# Side-chain replacements in a minibinder against a PA2169 family protein

Our target was the PA2169 family four-helix-bundle protein from Neptunomonas phycophila.

Target sequence: MSMFGTHDSRLVNDMISVCHDGKAFYKDAAKEVNSPQLSALFTEMADIRASIEKDLQSTVSSMGEEPSESGTLIGKMRKTYTDVMSNLSDETDYRYVAQLEEAEDDALETFKESVEKLEDPLLTSRLSSHVDAIQLTHNRMRDLKHTMKDTRH

Starting minibinder: MKEVNRAIKEAEDLIKEAKRLIKETDDPEFRRAYKAHLNGFKKFKEIFEEIRDILKREGSVSKYVERRAHSFFRGLKEAFNDVVEKAESQ

Co-folded model of the target and the binder:
Amino acid sequence: MSMFGTHDSRLVNDMISVCHDGKAFYKDAAKEVNSPQLSALFTEMADIRASIEKDLQSTVSSMGEEPSESGTLIGKMRKTYTDVMSNLSDETDYRYVAQLEEAEDDALETFKESVEKLEDPLLTSRLSSHVDAIQLTHNRMRDLKHTMKDTRH
Amino acid sequence: MKEVNRAIKEAEDLIKEAKRLIKETDDPEFRRAYKAHLNGFKKFKEIFEEIRDILKREGSVSKYVERRAHSFFRGLKEAFNDVVEKAESQ
């Protein structure tokens, strides 16, 4: 029989990893974009991811498990690709927004799947607010991407 | 595994080519583009090496992860070729 802590901590660690990806990506994107409004937005988004990551790490520690401090391979791929391609393009800002929106899709899917699979109902209840937070950041980036795509023509 | 090893070899070859072009070009804009690609190729070599390590240790890796790695890498290779072609037309 598996213990709640081991099963659930693995799921929370998956959530930590995508938060780490997003925190790093938003932070670097904030430095690279030309729009000061986008830079400020991405800084805010990085802070949201950092806050969620820290809470999830504390949660894993309180379960007696080792919290993840690393991101995912997909996150590393996306960030690397975007950094190179944005150096070659007059559409730097749009490229970052588009890739961050895709990263938000990945994060939202991970959060929903992980919280749904949690076995401890107290943990499920406590972490559902993070799913809501990611839903909001996802929607915000989706809308921004659509607005910027329309303005391009 | 076969495709991952090929990708690592391709990344190594592209790293060598980018380093050569950085040394040989006189144009600062092309040099900056080559340096950006050099950094990207080095990081994708690391990514494919990590996938290879997972394959060796665990026997499998997510097909989605592997496919995305190859897709991103192909995009970088295509962009690099475009920069080289532009440089050669000058």

Every structure and binding effect described here was predicted by computation rather than measured.

## Isoleucine 47 to valine, arginine 68 to asparagine, glycine 75 to lysine

In the starting binder, our first parent, Ile47 rested against target Lys76 and Met77. Binder Arg68 touched target Ile74, near the like charge of Arg78, and binder Gly75 grazed target Tyr81.

Introduce these replacements, and what you got was a large decline in predicted binding. The mutant could not be placed reliably on the target, so we kept the parent. Valine may have covered target Met77 less well, but any of the three changes could have been responsible.

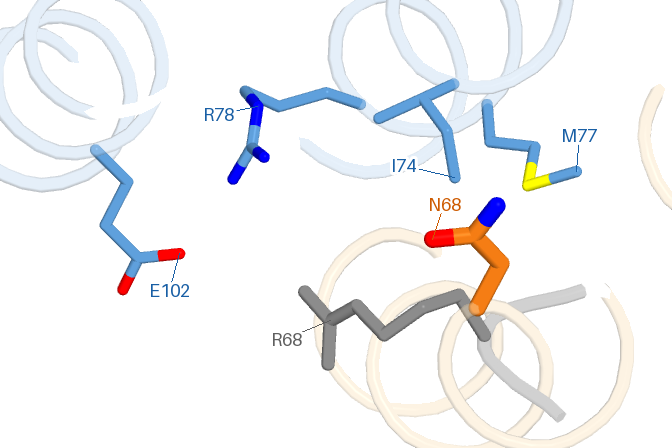
Arginine 68 to asparagine is overlaid on the parent's pose, with the old side chain gray, the new one orange, and target Ile74, Met77, Arg78 and Glu102 blue. In every panel, a dashed line is a polar contact in that particular model; some don't hold up in repeat predictions, and the text doesn't count them.

## Alanine 33 to valine, leucine 76 to glycine

Binder Ala33 only brushed target Leu88, while binder Leu76, in helix 3, lay against target Tyr81 and Val84.

The binder with this pair was expected to bind far less avidly than the parent, which stayed. No dependable pose emerged. Glycine removes the side chain and loosens helices, so it plausibly cost both hydrophobic contact and helical support.

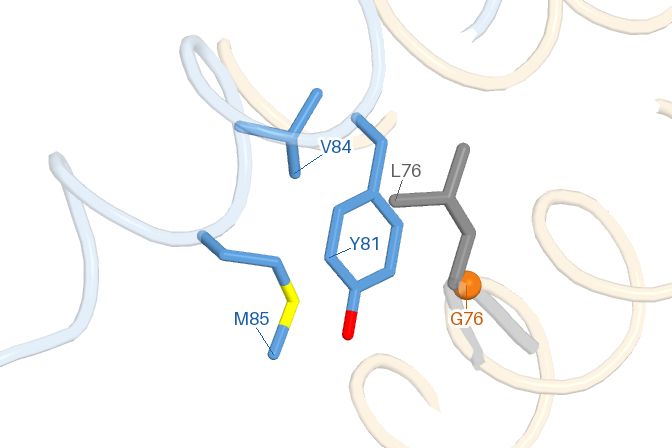
Leucine 76 to glycine is shown in the parent's pose, beside target Tyr81, Val84 and Met85.

## Tyrosine 64 to leucine, alanine 79 to leucine

Far apart along binder helix 3, Tyr64 contacted target Ile74, and Ala79 contacted target Met85.

The double-leucine mutant engaged the target less strongly than the parent did in the prediction, and it was dropped. It took a different pose, in which neither leucine kept a steady contact. Hydrophobic character alone was apparently not enough, and shape may have mattered too.

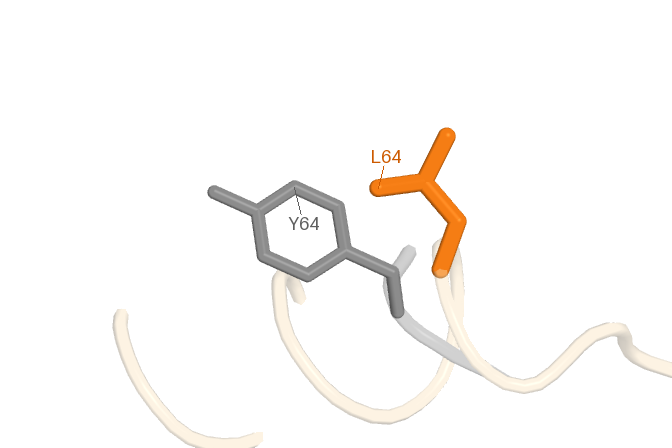
Tyrosine 64 to leucine is shown with the parent laid onto the mutant's pose, and no target residue near enough to draw.

## Phenylalanine 44 to tyrosine, alanine 69 to phenylalanine, phenylalanine 72 to tyrosine

All three binder residues met target Met77. Phe44 also reached target Thr80, and Phe72 reached target Arg78 and Tyr81.

Versus the parent, this mutant was predicted to bind far worse, so the parent remained. Its placement was uncertain. An extra ring and two hydroxyl groups may have crowded the methionine or left polar atoms buried without partners.

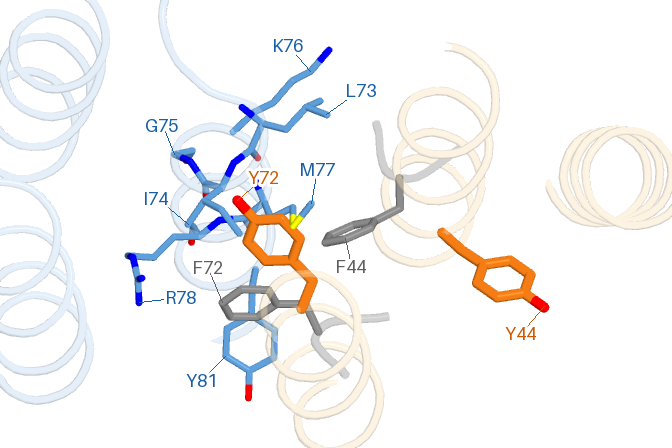
Phenylalanine 44 to tyrosine and phenylalanine 72 to tyrosine appear in the parent's pose, with target residues including Met77, Arg78 and Tyr81.

## Lysine 56 to arginine, valine 65 to proline

Binder Lys56, in helix 2, had no lasting contact with the target. Binder Val65, early in helix 3, sat against target Leu73 and Ile74.

Benchmarked against the parent, this mutant ranked far higher for predicted binding, and it became the new parent. Yet Arg56 made no steady contact, Pro65 merely skimmed target Ile74 and Met77, and binder Arg32 lost its hydrogen bond to target Asn87. The contacts did not explain the gain. Proline can suit a helix's first turn and perhaps steadied this one, but neither replacement was tried alone.

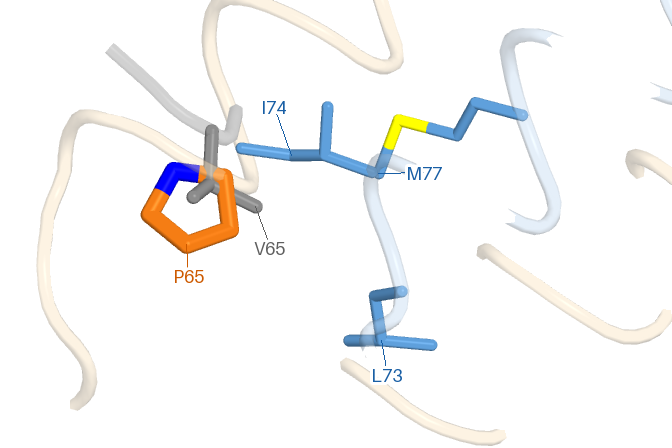
Valine 65 to proline is shown beside target Leu73, Ile74 and Met77.

## Alanine 36 to proline, alanine 69 to aspartate, leucine 76 to lysine

In our new parent, Ala36 touched target Asn87, Ala69 touched target Met77, and Leu76 covered target Tyr81 and Val84.

The computed binding verdict: greatly worsened, with the parent retained. There was no trustworthy pose to inspect. Two charges facing hydrophobic surface were probably costly, and this proline, well within helix 2, could have disrupted the backbone.

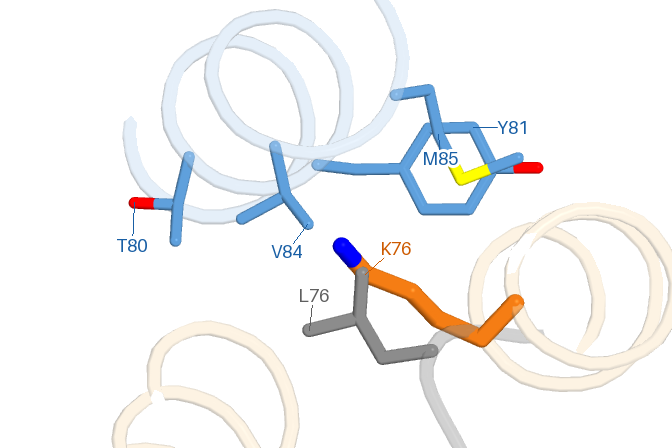
Leucine 76 to lysine is overlaid on the parent's pose, near target Thr80, Tyr81, Val84 and Met85.

## Lysine 43 to threonine, phenylalanine 44 to methionine, leucine 76 to isoleucine

Binder Lys43 and Phe44 shared target Thr80, with Phe44 also on target Met77. Binder Leu76 still faced target Tyr81 and Val84.

Make these changes, and what you got was a steep fall in modelled binding, so none was kept. The mutant found no well-defined position. Threonine and isoleucine branch close to the backbone, which may have suited these helices poorly, and methionine lacks the ring's flat face.

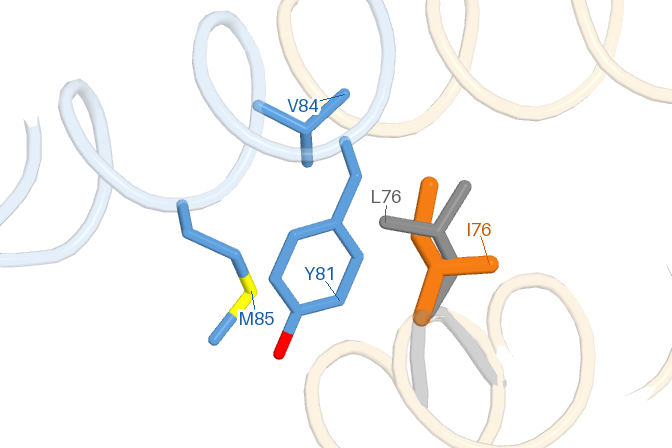
Leucine 76 to isoleucine appears in the parent's pose, with target Tyr81, Val84 and Met85.

## Histidine 37 to leucine, arginine 68 to glutamate, valine 83 to glutamate

Binder His37 lay on target Val84 and Leu88, and binder Val83 grazed that same leucine. Binder Arg68, still beside target Ile74 and Arg78, now formed a salt bridge with target Asp106.

This mutant was predicted to bind much less avidly than the parent, and it was discarded. Its pose was unresolved. Glutamate at 68 might have eased repulsion from target Arg78, but it would likely repel Asp106, while glutamate at 83 would bring charge near a hydrophobic side chain.

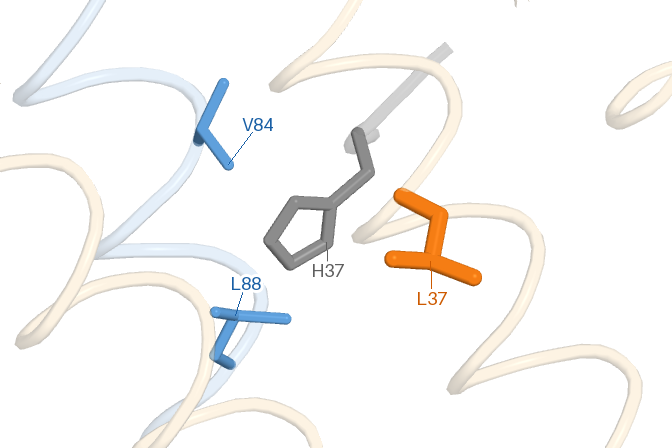
Histidine 37 to leucine is shown in the parent's pose, beside target Val84 and Leu88.

## Glycine 40 to tyrosine, isoleucine 47 to phenylalanine, proline 65 to methionine

Binder Gly40 lightly touched target Thr80 and Val84, as binder Pro65 did target Ile74 and Met77. Binder Ile47 leaned on target Lys76 and Met77.

In the model, this mutant engaged the target far less strongly than the parent did, and the parent stood. No reliable arrangement appeared. All three replacements added bulk, which may have held the binder's helices away from the target.

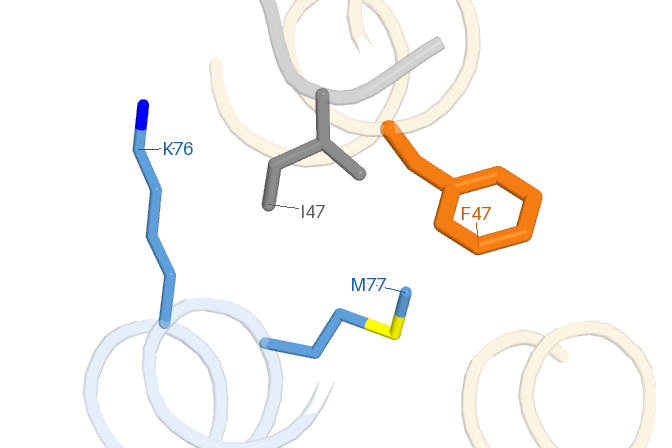
Isoleucine 47 to phenylalanine is overlaid on the parent's pose, near target Lys76 and Met77.

## Phenylalanine 44 to lysine, arginine 68 to phenylalanine

Binder Phe44 covered target Met77 and Thr80. Binder Arg68 lay by target Ile74 and Arg78 and paired with Asp106.

Versus the parent, this pair bound far worse in the calculation, and it was set aside. We had no credible pose. The likely costs were a charge at a hydrophobic site and a ring that could not form the salt bridge.

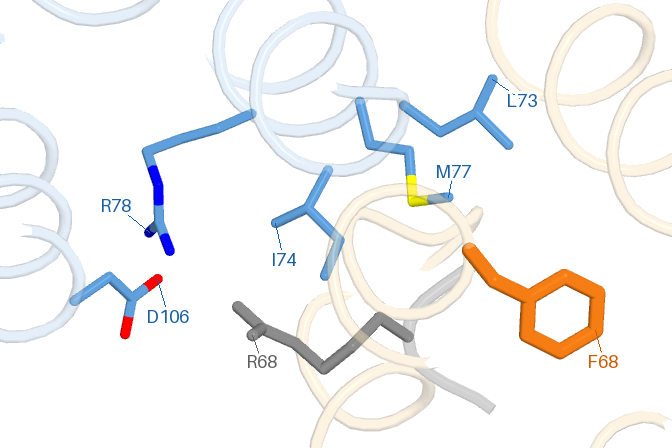
Arginine 68 to phenylalanine appears in the parent's pose, with target residues including Ile74, Arg78 and Asp106.

## Histidine 37 to phenylalanine, glutamate 49 to lysine, glutamate 78 to aspartate

Binder His37, in helix 2, contacted target Val84 and Leu88. Binder Glu49 and Glu78 had no consistent target partners.

Benchmarked against the parent, this mutant ranked far higher for computed binding, and all three replacements went forward. Phe37 kept the same neighbors, while Lys49 and Asp78 made no steady contact. Elsewhere, binder Glu29 and Arg32 gained hydrogen bonds to target Ser89 and Asn87, respectively, and binder Ile47 reached target Leu73. Binder Arg68 left target Ile74 and Arg78, and binder Ala79 left target Met85.

A nonpolar ring plausibly suited the valine and leucine better than histidine did. Leucine at 37 had appeared in a much poorer mutant, but alongside two new glutamates, so neither result isolated this position.

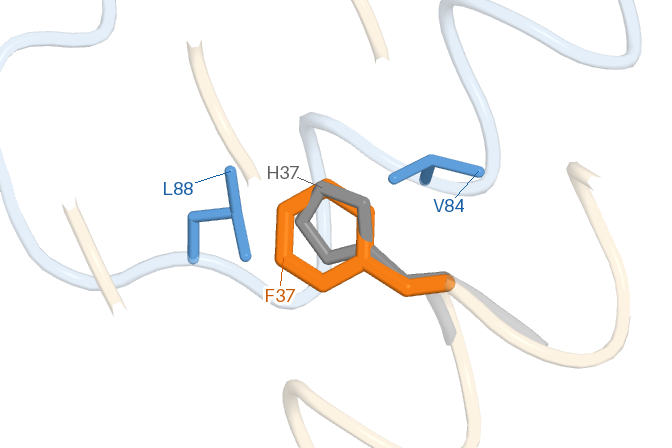
Histidine 37 to phenylalanine is shown beside target Val84 and Leu88, with the earlier binder laid onto the mutant's pose.

## Alanine 33 to glutamate, arginine 67 to serine

In this parent, Ala33 brushed target Asn87 and Leu88. Binder Arg67 lay along target Asp106 and Glu109, formed salt bridges with Glu109 and Glu113, and hydrogen-bonded to Thr110.

The predicted binding verdict: worsened, so the parent stayed. Glu33 settled against target Leu88, but Ser67 held no steady contact. Binder Arg68 and Ala79 regained target Ile74 and Met85, while binder Ala36 and Tyr64 lost target Val84 and Val18, respectively. Losing arginine's pairing with the acidic patch probably outweighed the gains.

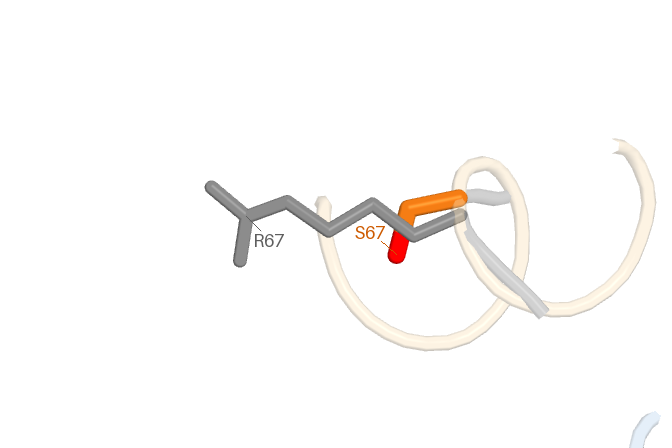
Arginine 67 to serine is shown with the parent laid onto the mutant's pose, and no target residue within drawing range.

## Arginine 32 to lysine, leucine 76 to isoleucine

Binder Arg32 touched and hydrogen-bonded to target Asn87, and binder Leu76 sat on target Tyr81 and Val84.

Introduce these two, and what you got was a large drop in expected binding. Neither was kept. The pose changed, leaving Lys32 without a steady partner and Ile76 against target Ile74. Both mutants carrying this isoleucine fared badly, suggesting that leucine's shape mattered, although each carried other changes.

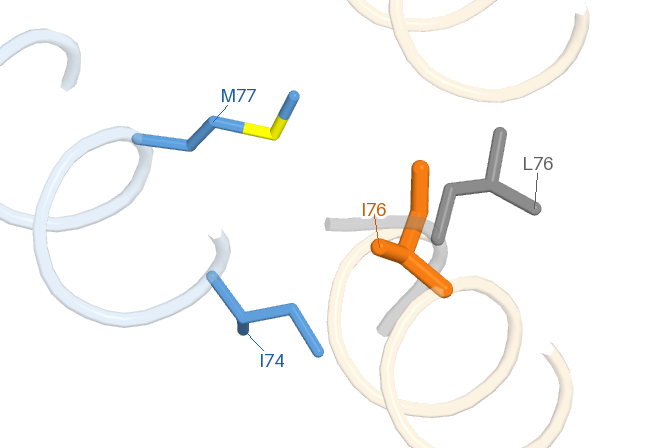
Leucine 76 to isoleucine appears near target Ile74 and Met77, with the parent laid onto the mutant's pose.

## Glutamate 29 to leucine, alanine 36 to glycine, leucine 76 to methionine

On the binder, Glu29 hydrogen-bonded to target Ser89, Ala36 met target Val84 and Asn87, and Leu76 met target Tyr81 and Val84.

The binder with these replacements was expected to bind far less avidly than the parent, which we retained. In its altered pose, Leu29 and Gly36 had no stable contacts, and Met76 lay on target Ile74 and Met77. Together, the changes probably loosened the fit around target Val84.

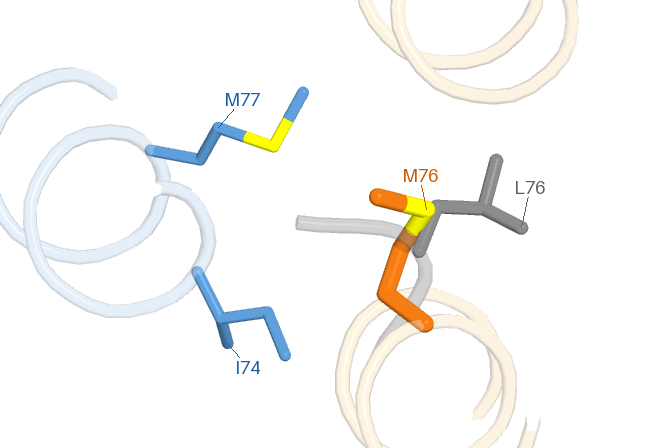
Leucine 76 to methionine appears near target Ile74 and Met77, with the parent superposed on the mutant's pose.

## Lysine 43 to leucine, glutamate 50 to tyrosine

In binder helix 2, Lys43 touched target Thr80, while Glu50 touched target Leu73 and formed a salt bridge with target Lys76.

This mutant was predicted to engage the target far less strongly than the parent did, and it was not adopted. Leu43 and Tyr50 still met target Thr80 and Leu73, but the salt bridge was gone. Binder Ile47 also lost target Lys76, and binder Tyr64 lost its hydrogen bond to target Asp21. Nonpolar contact apparently could not make up for those losses.

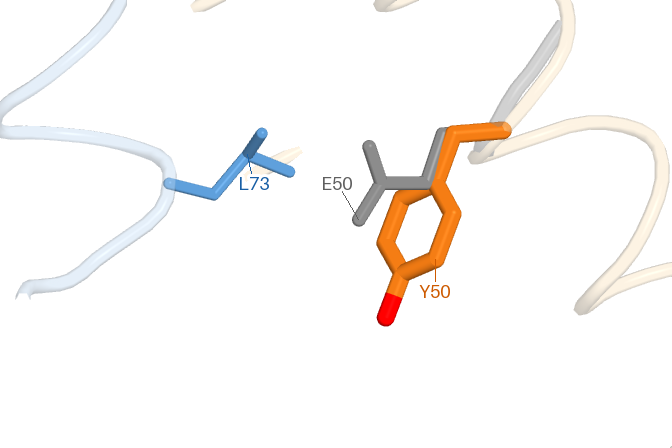
Glutamate 50 to tyrosine is shown beside target Leu73, with the parent laid onto the mutant's pose.

## The final design and what the predictions favored

The best design combined histidine 37 to phenylalanine, glutamate 49 to lysine, lysine 56 to arginine, valine 65 to proline and glutamate 78 to aspartate. Its interface was modelled with confidence, and its predicted binding was far better than the starting binder's.

Final sequence: MKEVNRAIKEAEDLIKEAKRLIKETDDPEFRRAYKAFLNGFKKFKEIFKEIRDILRREGSVSKYPERRAHSFFRGLKDAFNDVVEKAESQ

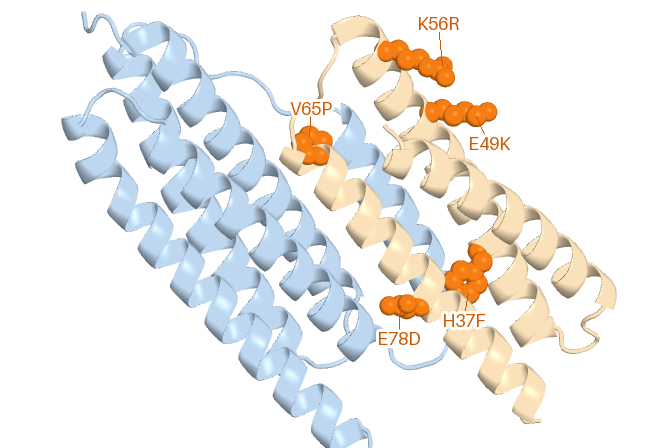
The whole final complex shows the target in pale blue and the binder in pale orange, with side chains that differ from the start as orange spheres.

So what did this target want? The predictions favored a fitted hydrophobic face along the target helix bearing Met77, Tyr81 and Val84. On the binder, that meant phenylalanines at 37, 44 and 72, aliphatic Ile47 and Leu76, small residues at 36, 40 and 69, and proline at 65.

Around that face, they favored complementary charges: binder Arg67, Arg68 and Arg74 toward the target's acidic residues from Glu102 to Glu113, and binder Glu50 toward target Lys76. Binder Asp82 and Lys86 paired with target Arg95 and Asp90, and binder Glu29, Arg32 and Tyr64 supplied hydrogen bonds.

Because replacements always came in groups, each preference remained an inference. With that caution, the predictions argued against putting charge or bulk into the positions around target Met77, giving up the salt bridges at the rim, or exchanging binder Leu76, even for a close chemical relative.